Mutations in a nanobody modelled against a Bacillales CDI immunity protein

Target, a CDI immunity protein domain-containing protein (possibly a single domain of it): MRSKLQEKDLLEQIHFPVIAFFNTVPSSNFMRTVEQMSVGIGTGINAVDCSFPDDVEEDEEKFDGVRFSVHDEEVILNYVTFYYYLNLACKNYVDAFPDDRNELENYLSSIRKRYLH

Starting nanobody: EVQLVESGGGLVQPGGSLRLSCAASGGTISNHIMGWFRQAPGKEREFVAAIFTGSGNTAYADSVKGRFTISADNSKNTAYLQMNSLKPEDTAVYYCAKESSVFGDDWGQGTLVTVSS

The predicted pose of the binder on its target:
Amino acid sequence: MRSKLQEKDLLEQIHFPVIAFFNTVPSSNFMRTVEQMSVGIGTGINAVDCSFPDDVEEDEEKFDGVRFSVHDEEVILNYVTFYYYLNLACKNYVDAFPDDRNELENYLSSIRKRYLH
Amino acid sequence: EVQLVESGGGLVQPGGSLRLSCAASGGTISNHIMGWFRQAPGKEREFVAAIFTGSGNTAYADSVKGRFTISADNSKNTAYLQMNSLKPEDTAVYYCAKESSVFGDDWGQGTLVTVSS
């Protein structure tokens, strides 16, 4: 099985939590995870988490961008950087699950529209 | 449909500079992600840089940070890649892309950059 992201894909070493997140999400949950991203809803699985600004509780500090964490390490990406990693993960997913291409393209279009308007 | 034409490639010595242009026609680059990718002989195409033309947010591959600058001029419908401190490993065909998604991206024909003594 090919990983969804590899260390060579890193734009910065501090972005490692992004690799941890996408490689920990089971392939069977990948489509739902991306669908949730398209409506601003993050996912937490065991030690990894992806959070959007609207995921935080009302009494928590808001952040701008997309937050990824693994254990006690976290990074907040701007939306262009987030979209770069998401596209790579989606490409590698579709290479293994080609029947999901059209649905995934619709989610990517929605994500672009939501975050890059 | 949108068409992208890259220009500005050429032969340059190590340490030199080049500016690549990506002129778009048949569609606007405004409020879109524009990206640069490159492909060296016998290698896979790799990400170089991206910009969201609405906000100006950018992302860069680690190998080009501090040396390359992506920009866009929406009034000229053109994206640019300023390449400084060029190295032999930067030798590649450089491609401009709109939306940077691997699904349905619009690509240019490419412009060759050769960095050699």
């Amino acid at each position: 099985m090919r990983s969804k992201l590899q260390e060579k894909d890193l734009l910065e070493q501090i972005h490692f939590p992004v690799i941890a997140f996408f490689n920990t999400v089971p392939s069977s949950n990948f489509m739902r995870t991306v669908e949730q991203m398209s409506v601003g809803i993050g996912t937490g699985i065991n030690a990894v988490d992806c959070s959007f600004p609207d995921d935080v509780e009302e009494d928590e500090e808001k952040f701008d961008g997309v937050r990824f964490s693994v254990h006690d390490e976290e990074v907040i990406l701007n939306y262009v950087t987030f979209y770069y990693y998401l596209n790579l993960a989606c490409k590698n997913y579709v290479d293994a699950f080609p029947d999901d291409r059209n649905e995934l393209e619709n989610y990517l279009s929605s994500i672009r529209k939501r975050y890059l308007h | 449909e949108v068409q992208l034409v890259e220009s500005g490639g050429g032969l340059v010595q190590p340490g030199g500079s080049l500016r690549l242009s990506c002129a778009a026609s048949g569609g606007t680059i405004s409020n879109h992600i524009m990206g640069w990718f490159r492909q060296a002989p016998g290698k896979e195409r790799e990400f170089v840089a991206a910009i969201f033309t609405g906000s100006g947010n950018t992302a860069y591959a680690d190998s080009v940070k501090g040396r390359f600058t992506i920009s866009a001029d929406n009034s000229k419908n053109t994206a640019y890649l300023q390449m400084n401190s060029l190295k032999p490993e930067d030798t590649a065909v450089y491609y401009c892309a709109k939306e940077s998604s691997v699904f349905g991206d619009d690509w240019g024909q490419g412009t060759l950059v050769t960095v050699s003594s």

The site is largely helical, spanning target Tyr79 to Leu116, with loop residues Leu10 to Glu12, Asn78 and His117 alongside. The binder meets it with all three CDR loops and with framework residues Phe47 and Lys65. Numbering is sequential along each chain. Every structure and binding outcome here is a computational prediction, not a measurement. Each mutant is compared with the parent sequence, the best design up to that point.

1. Thr58 to Leu, in CDR2, is predicted to loosen the binder's hold greatly. Thr58 forms a hydrogen bond to target Asn78 through its backbone, and the mutant cannot be placed reliably. Leucine has the same backbone groups, so that bond alone does not explain the loss.

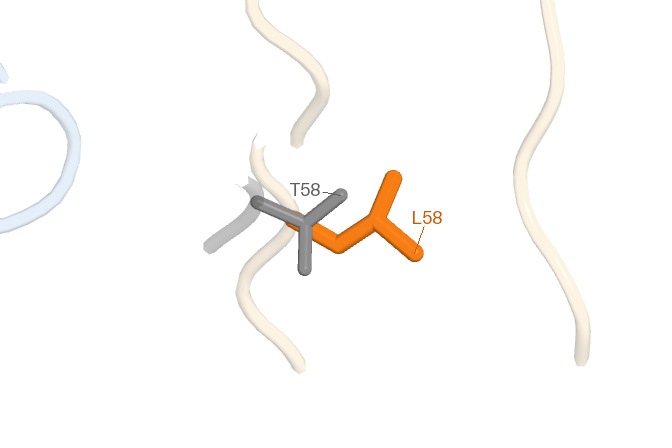
Thr58 to Leu, with the old side chain gray and the new one orange; target residues, blue in the close-ups, are too distant to appear here. The close-ups each come from a single predicted structure, whose polar contacts are dashed; the text follows the consensus of the predictions, so the two can differ.

2. Carrying Ala59 to Asn, the binder is expected to attach far less firmly. This CDR2 alanine rests against target Thr81, whereas the mutant has no dependable binding position. A larger, polar side chain may fit poorly there.

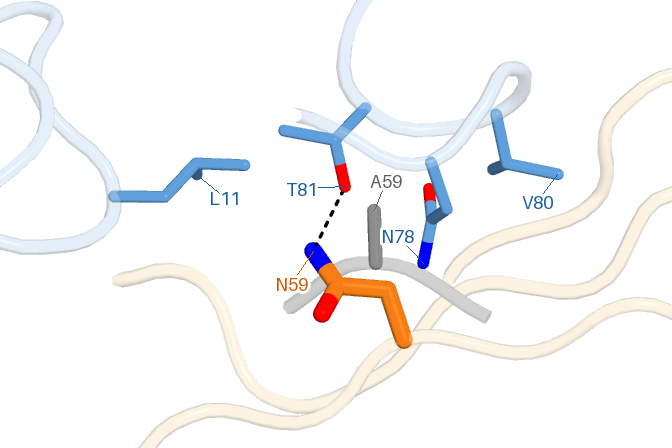
Ala59 to Asn, with target Leu11, Asn78, Val80 and Thr81.

3. With Glu99 to Asp, Ser101 to Ala and Phe103 to Pro, all in CDR3, the modelled binder holds the target much less firmly. In the parent, Glu99 forms a salt bridge with target Arg112, Ser101 only grazes the surface, and Phe103 lies against target Cys90, Val94, Arg101, Glu105 and Leu108. The mutant's placement is uncertain. Losing the aromatic ring is a plausible cause, but the mutations are not separated.

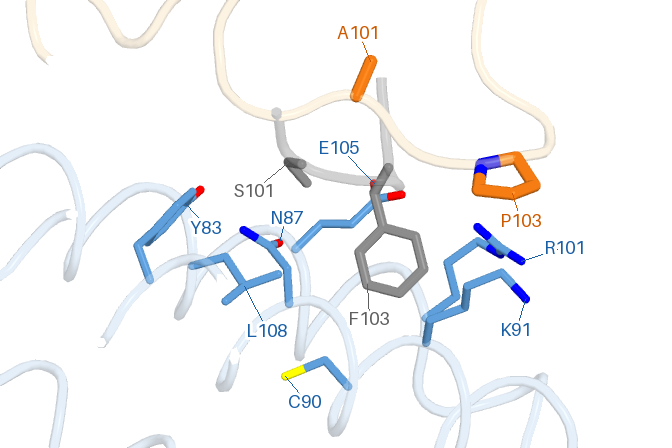
Phe103 to Pro and Ser101 to Ala, overlaid on the parent's pose near target Tyr83, Asn87, Cys90 and Leu108.

4. The Ala59 to Leu mutant is predicted to be a far weaker binder. As with asparagine, no reliable complex emerges. Since polar and nonpolar replacements both fare badly, limited room beside target Thr81 is a likelier reason than polarity.

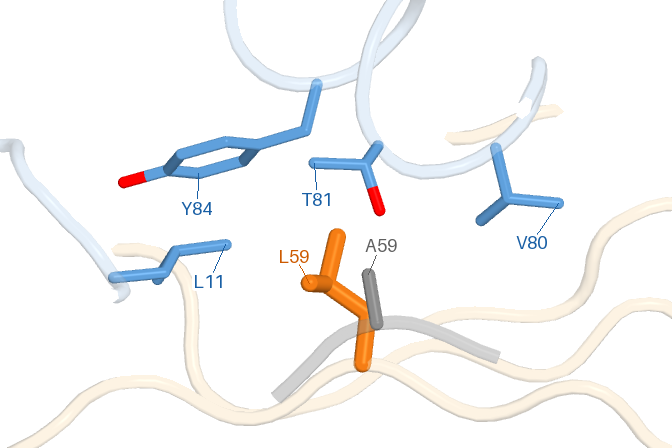
Ala59 to Leu, with target Leu11, Val80, Thr81 and Tyr84.

5. Predicted affinity for the Ser100 to Asn mutant falls sharply. This CDR3 serine only brushes target Tyr83 and Asn87, yet its replacement leaves the binding position unresolved. Such light contacts do not account for the result.

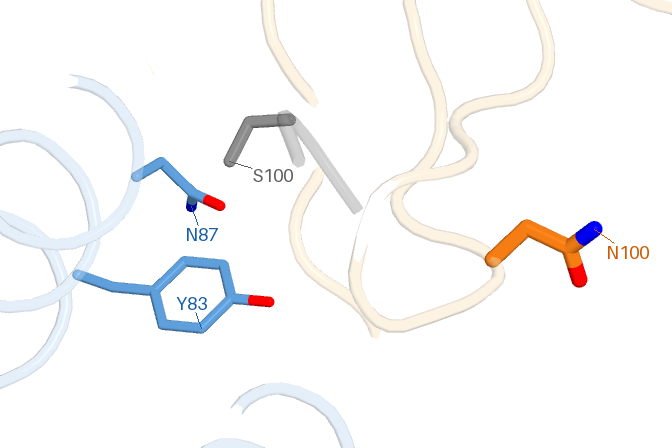
Ser100 to Asn, overlaid on the parent's pose beside target Tyr83 and Asn87.

6. Asn57 to Glu, in CDR2, tightens the predicted hold. The asparagine scarcely reaches target Asn78 and Val80, while glutamate settles against both and hydrogen-bonds to the Val80 backbone. Its extra length probably brings a good acceptor within reach of the main chain. This mutant becomes the parent sequence.

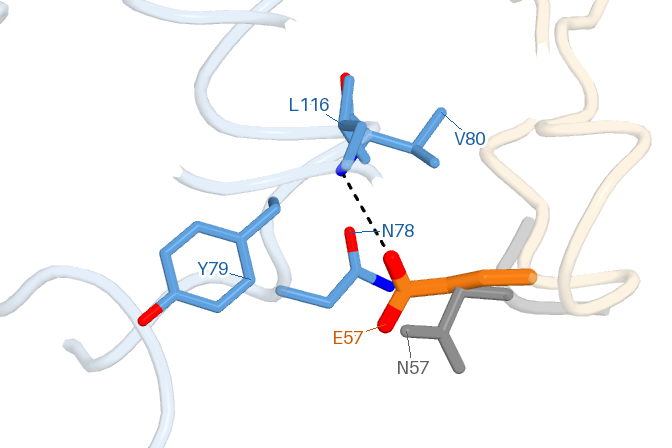
Asn57 to Glu, with target Asn78, Tyr79, Val80 and Leu116.

7. Carrying Glu57 to Arg, the binder is expected to attach much less firmly. The contacts with target Asn78 and Val80 give way to an uncertain pose. Arginine is bulkier, positive and a hydrogen-bond donor, so it probably cannot take over the carboxylate's role.

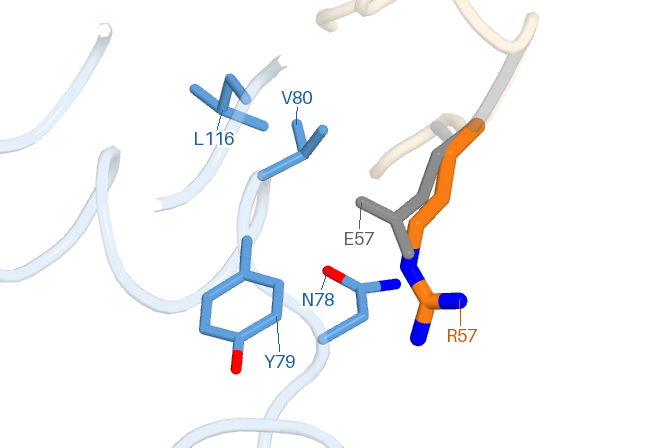
Glu57 to Arg, overlaid on the parent's pose near target Asn78, Tyr79 and Val80.

8. With Phe103 to Trp, the modelled binder holds the target more firmly. Tryptophan keeps the packing against target Cys90, Lys91, Val94, Arg101, Glu105 and Leu108 and extends it to Leu104. A hydrogen bond to target Asn87 replaces one from the binder's backbone to target Arg101. The indole, larger and bearing an NH donor, appears to suit this nonpolar patch with polar edges. Trp103 joins the parent sequence.

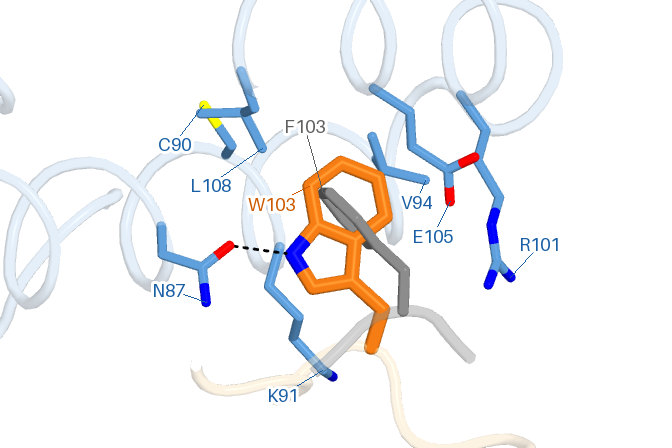
Phe103 to Trp, with target Asn87, Cys90, Lys91, Val94 and Leu108.

9. The mutant combining Phe52 to Asn, Glu99 to Arg and Ser100 to His is predicted to be a far weaker binder. In CDR2, Phe52 lies against target Leu116 and His117, but Asn52 makes only glancing contact. Arg99 gives up the salt bridge with target Arg112 and bonds to Asn87, while the backbone hydrogen bond of binder position 100 moves from Asn87 to Arg112. Binder Glu57 gains a bond to the target Tyr79 backbone. Charge repulsion from Arg112 may contribute, though no mutation is isolated.

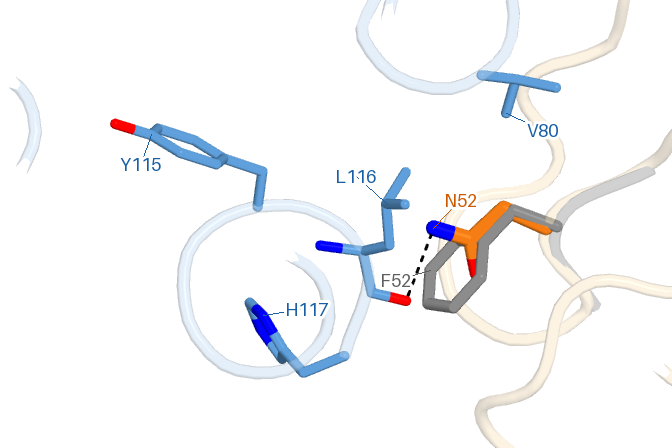
Phe52 to Asn, with target Val80, Tyr115, Leu116 and His117.

10. Predicted affinity goes down for the mutant with Phe52 to Trp, Thr58 to His and Ala59 to Ile. Trp52 adds target Val80 to its neighbours, and Ile59 spreads from Thr81 onto Leu11, Val80 and Tyr84. His58 loses the threonine's faint contacts. Broader packing does not rescue this combination, in keeping with the earlier bulky replacements at 58 and 59.

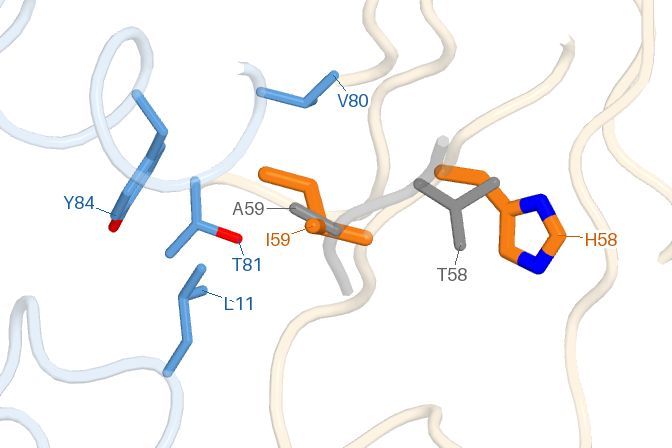
Ala59 to Ile and Thr58 to His, with target Leu11, Val80, Thr81 and Tyr84.

11. Glu99 to Tyr loosens the predicted hold. The ring leaves target Arg112 for Tyr83 and Asn87. Binder Ser100 also loses its backbone bond to Asn87, and Trp103 its packing on target Arg101. The aromatic contact apparently cannot make up for these losses and the missing salt bridge.

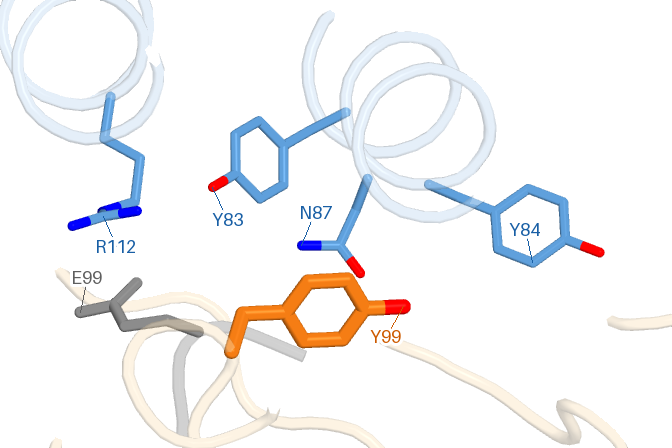
Glu99 to Tyr, with target Tyr83, Tyr84, Asn87 and Arg112.

12. Carrying Asn31 to Asp, Ile33 to Leu, Phe52 to Asn and Ser101 to Phe, the binder is expected to attach more firmly. In CDR1, Asp31 gains a hydrogen bond from its backbone to target His117, and Leu33 keeps Tyr83 while exchanging Leu116 for Val80. Asn52 loses His117 but stays against Leu116 and bonds to its backbone, so the asparagine of mutant 9 works differently in this setting. Phe101 just grazes target Asn87. Binder Glu57 bonds to the target Tyr79 backbone, while Ser100 and Trp103 lose their bonds to Asn87. The gain belongs to the set, which enters the parent sequence.

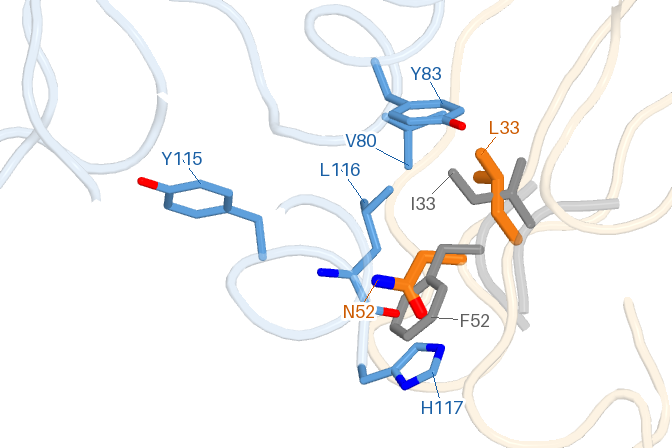
Phe52 to Asn and Ile33 to Leu, with target Val80, Tyr83, Leu116 and His117.

13. With Asp31 to Ser, His32 to Tyr and Glu99 to Asp, the modelled binder holds the target more firmly. Ser31 gives up the backbone bond to target His117, but Tyr32 packs against that residue where histidine only skimmed it. Asp99 keeps the Arg112 salt bridge and also bonds to His117. Binder Trp103 regains its bond to target Asn87, although some packing by Asn52, Val102 and Trp103 is lost. Better engagement of His117 may explain the joint gain, and all three mutations enter the parent sequence.

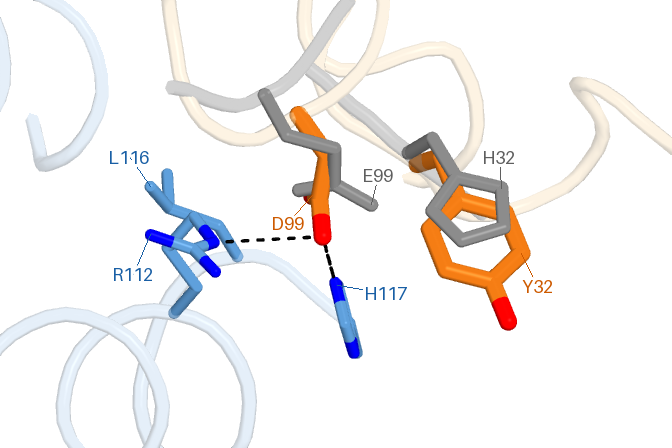
Glu99 to Asp and His32 to Tyr, with target Arg112, Leu116 and His117.

14. The Leu33 to Tyr mutant is predicted to be a weaker binder. Tyrosine keeps target Val80 and Tyr83 and adds Leu116. However, binder Asn52 and Asp99 lose their hydrogen bonds to Leu116 and His117, and Phe101 loses its packing on Tyr83. The larger ring probably displaces its neighbours.

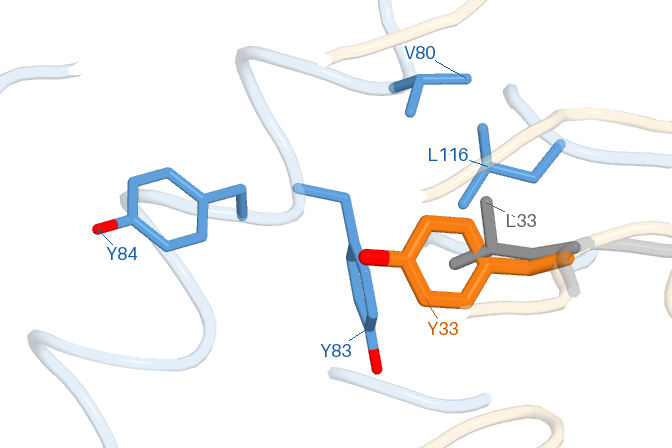
Leu33 to Tyr, with target Val80, Tyr83, Tyr84 and Leu116.

15. Predicted affinity for the Asp99 to Thr mutant goes down. Threonine still touches target Arg112 but forms neither the salt bridge nor the bond to His117. Hydrogen bonds from binder Asn52 and Trp103 also disappear. With the arginine and tyrosine results, this suggests a need for negative charge.

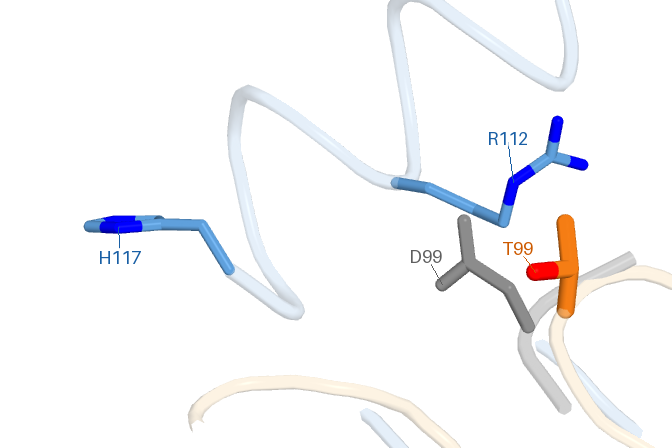
Asp99 to Thr, with target Arg112 and His117.

16. Tyr32 to Asp loosens the predicted hold. The ring's contact with target His117 vanishes, and aspartate finds no lasting partner. Binder Asp99 also loses its salt bridge and hydrogen bond, despite added packing elsewhere. Tyr32 may therefore help position Asp99, or the two acids may repel each other.

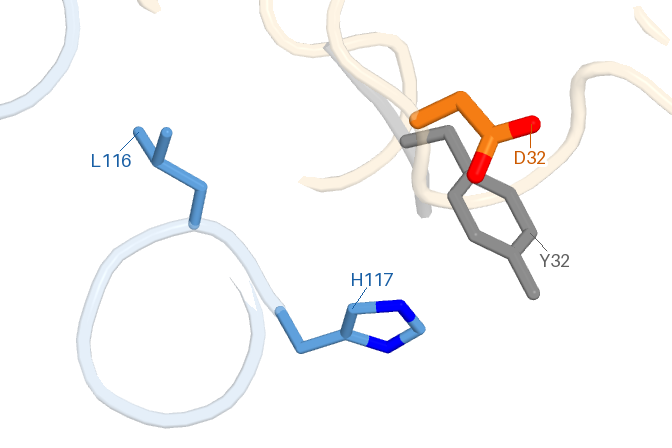
Tyr32 to Asp, with target Leu116 and His117.

17. Carrying Phe101 to Ile, the binder is expected to attach less firmly. Isoleucine keeps target Tyr83 and adds Tyr84, and binder Val102 gains contacts with target Asn87 and Lys91. Trp103, however, loses both its packing and its bond with Asn87. The branched side chain may shift CDR3 at the tryptophan's expense.

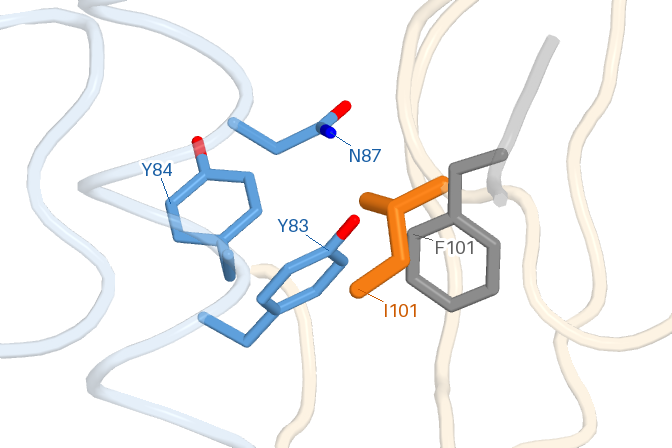
Phe101 to Ile, with target Tyr83, Tyr84 and Asn87.

18. With Ser31 to Phe, Ala50 to Lys, Asn52 to Asp and Gly104 to Tyr, the modelled binder holds the target far less firmly, and its placement is unreliable. Ser31, Ala50 and Gly104 are small residues at the fringe of contact, so their replacements may crowd the interface. Aspartate also lacks the side-chain donor with which Asn52 can bond to the target Leu116 backbone. The individual effects remain unknown.

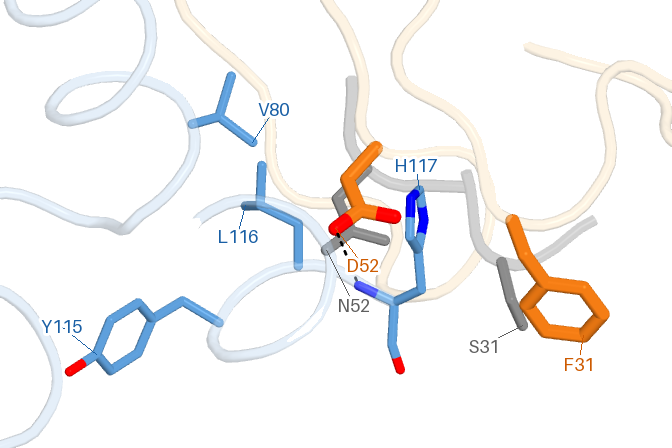
Asn52 to Asp and Ser31 to Phe, with target Val80, Tyr115, Leu116 and His117.

The best design is mutant 13, which accumulates the mutations from 6, 8, 12 and 13. It is predicted to bind far better than the starting nanobody, and its interface is modelled with confidence.

Final sequence: EVQLVESGGGLVQPGGSLRLSCAASGGTISSYLMGWFRQAPGKEREFVAAINTGSGETAYADSVKGRFTISADNSKNTAYLQMNSLKPEDTAVYYCAKDSFVWGDDWGQGTLVTVSS

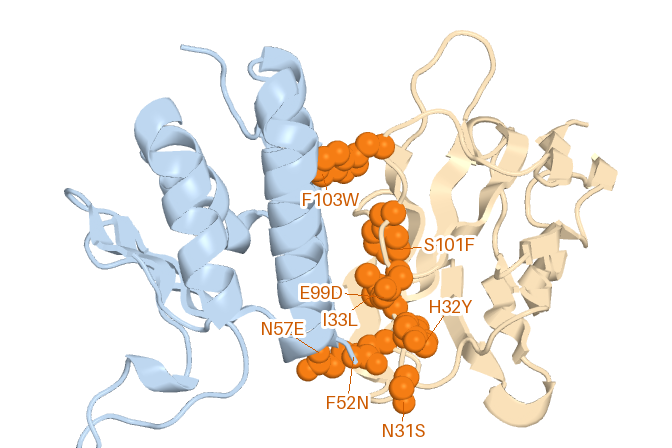
The final complex, with the target pale blue, the binder pale orange and side chains that differ from the start shown as orange spheres.

The predictions favor tryptophan at binder position 103, covering the target patch around Cys90, Val94 and Leu108 and bonding to Asn87. They favor glutamate at 57, by the target backbone at Tyr79 and Val80, and an acid at 99, facing Arg112. Each tryptophan or glutamate gain at 103 and 57 is isolated by a single mutation. Other preferences arise in combination and are supported by later replacements: Tyr32 against target His117, Leu33 against Val80 and Tyr83, and Phe101 against Tyr83. Asn52 bonds to the target Leu116 backbone, but its benefit is never isolated. Framework Phe47, against target Leu11 and Tyr84, and Lys65, paired with Glu12, persist throughout from first design to last without being mutated.

The predictions disfavor enlarging binder Thr58, Ala59 or Ser100, placing arginine at 57, removing the negative charge at 99, and replacing the rings at 32 and 101 with aspartate and isoleucine. Added packing, as with tyrosine at 33, tends not to pay when it costs neighbouring residues their hydrogen bonds.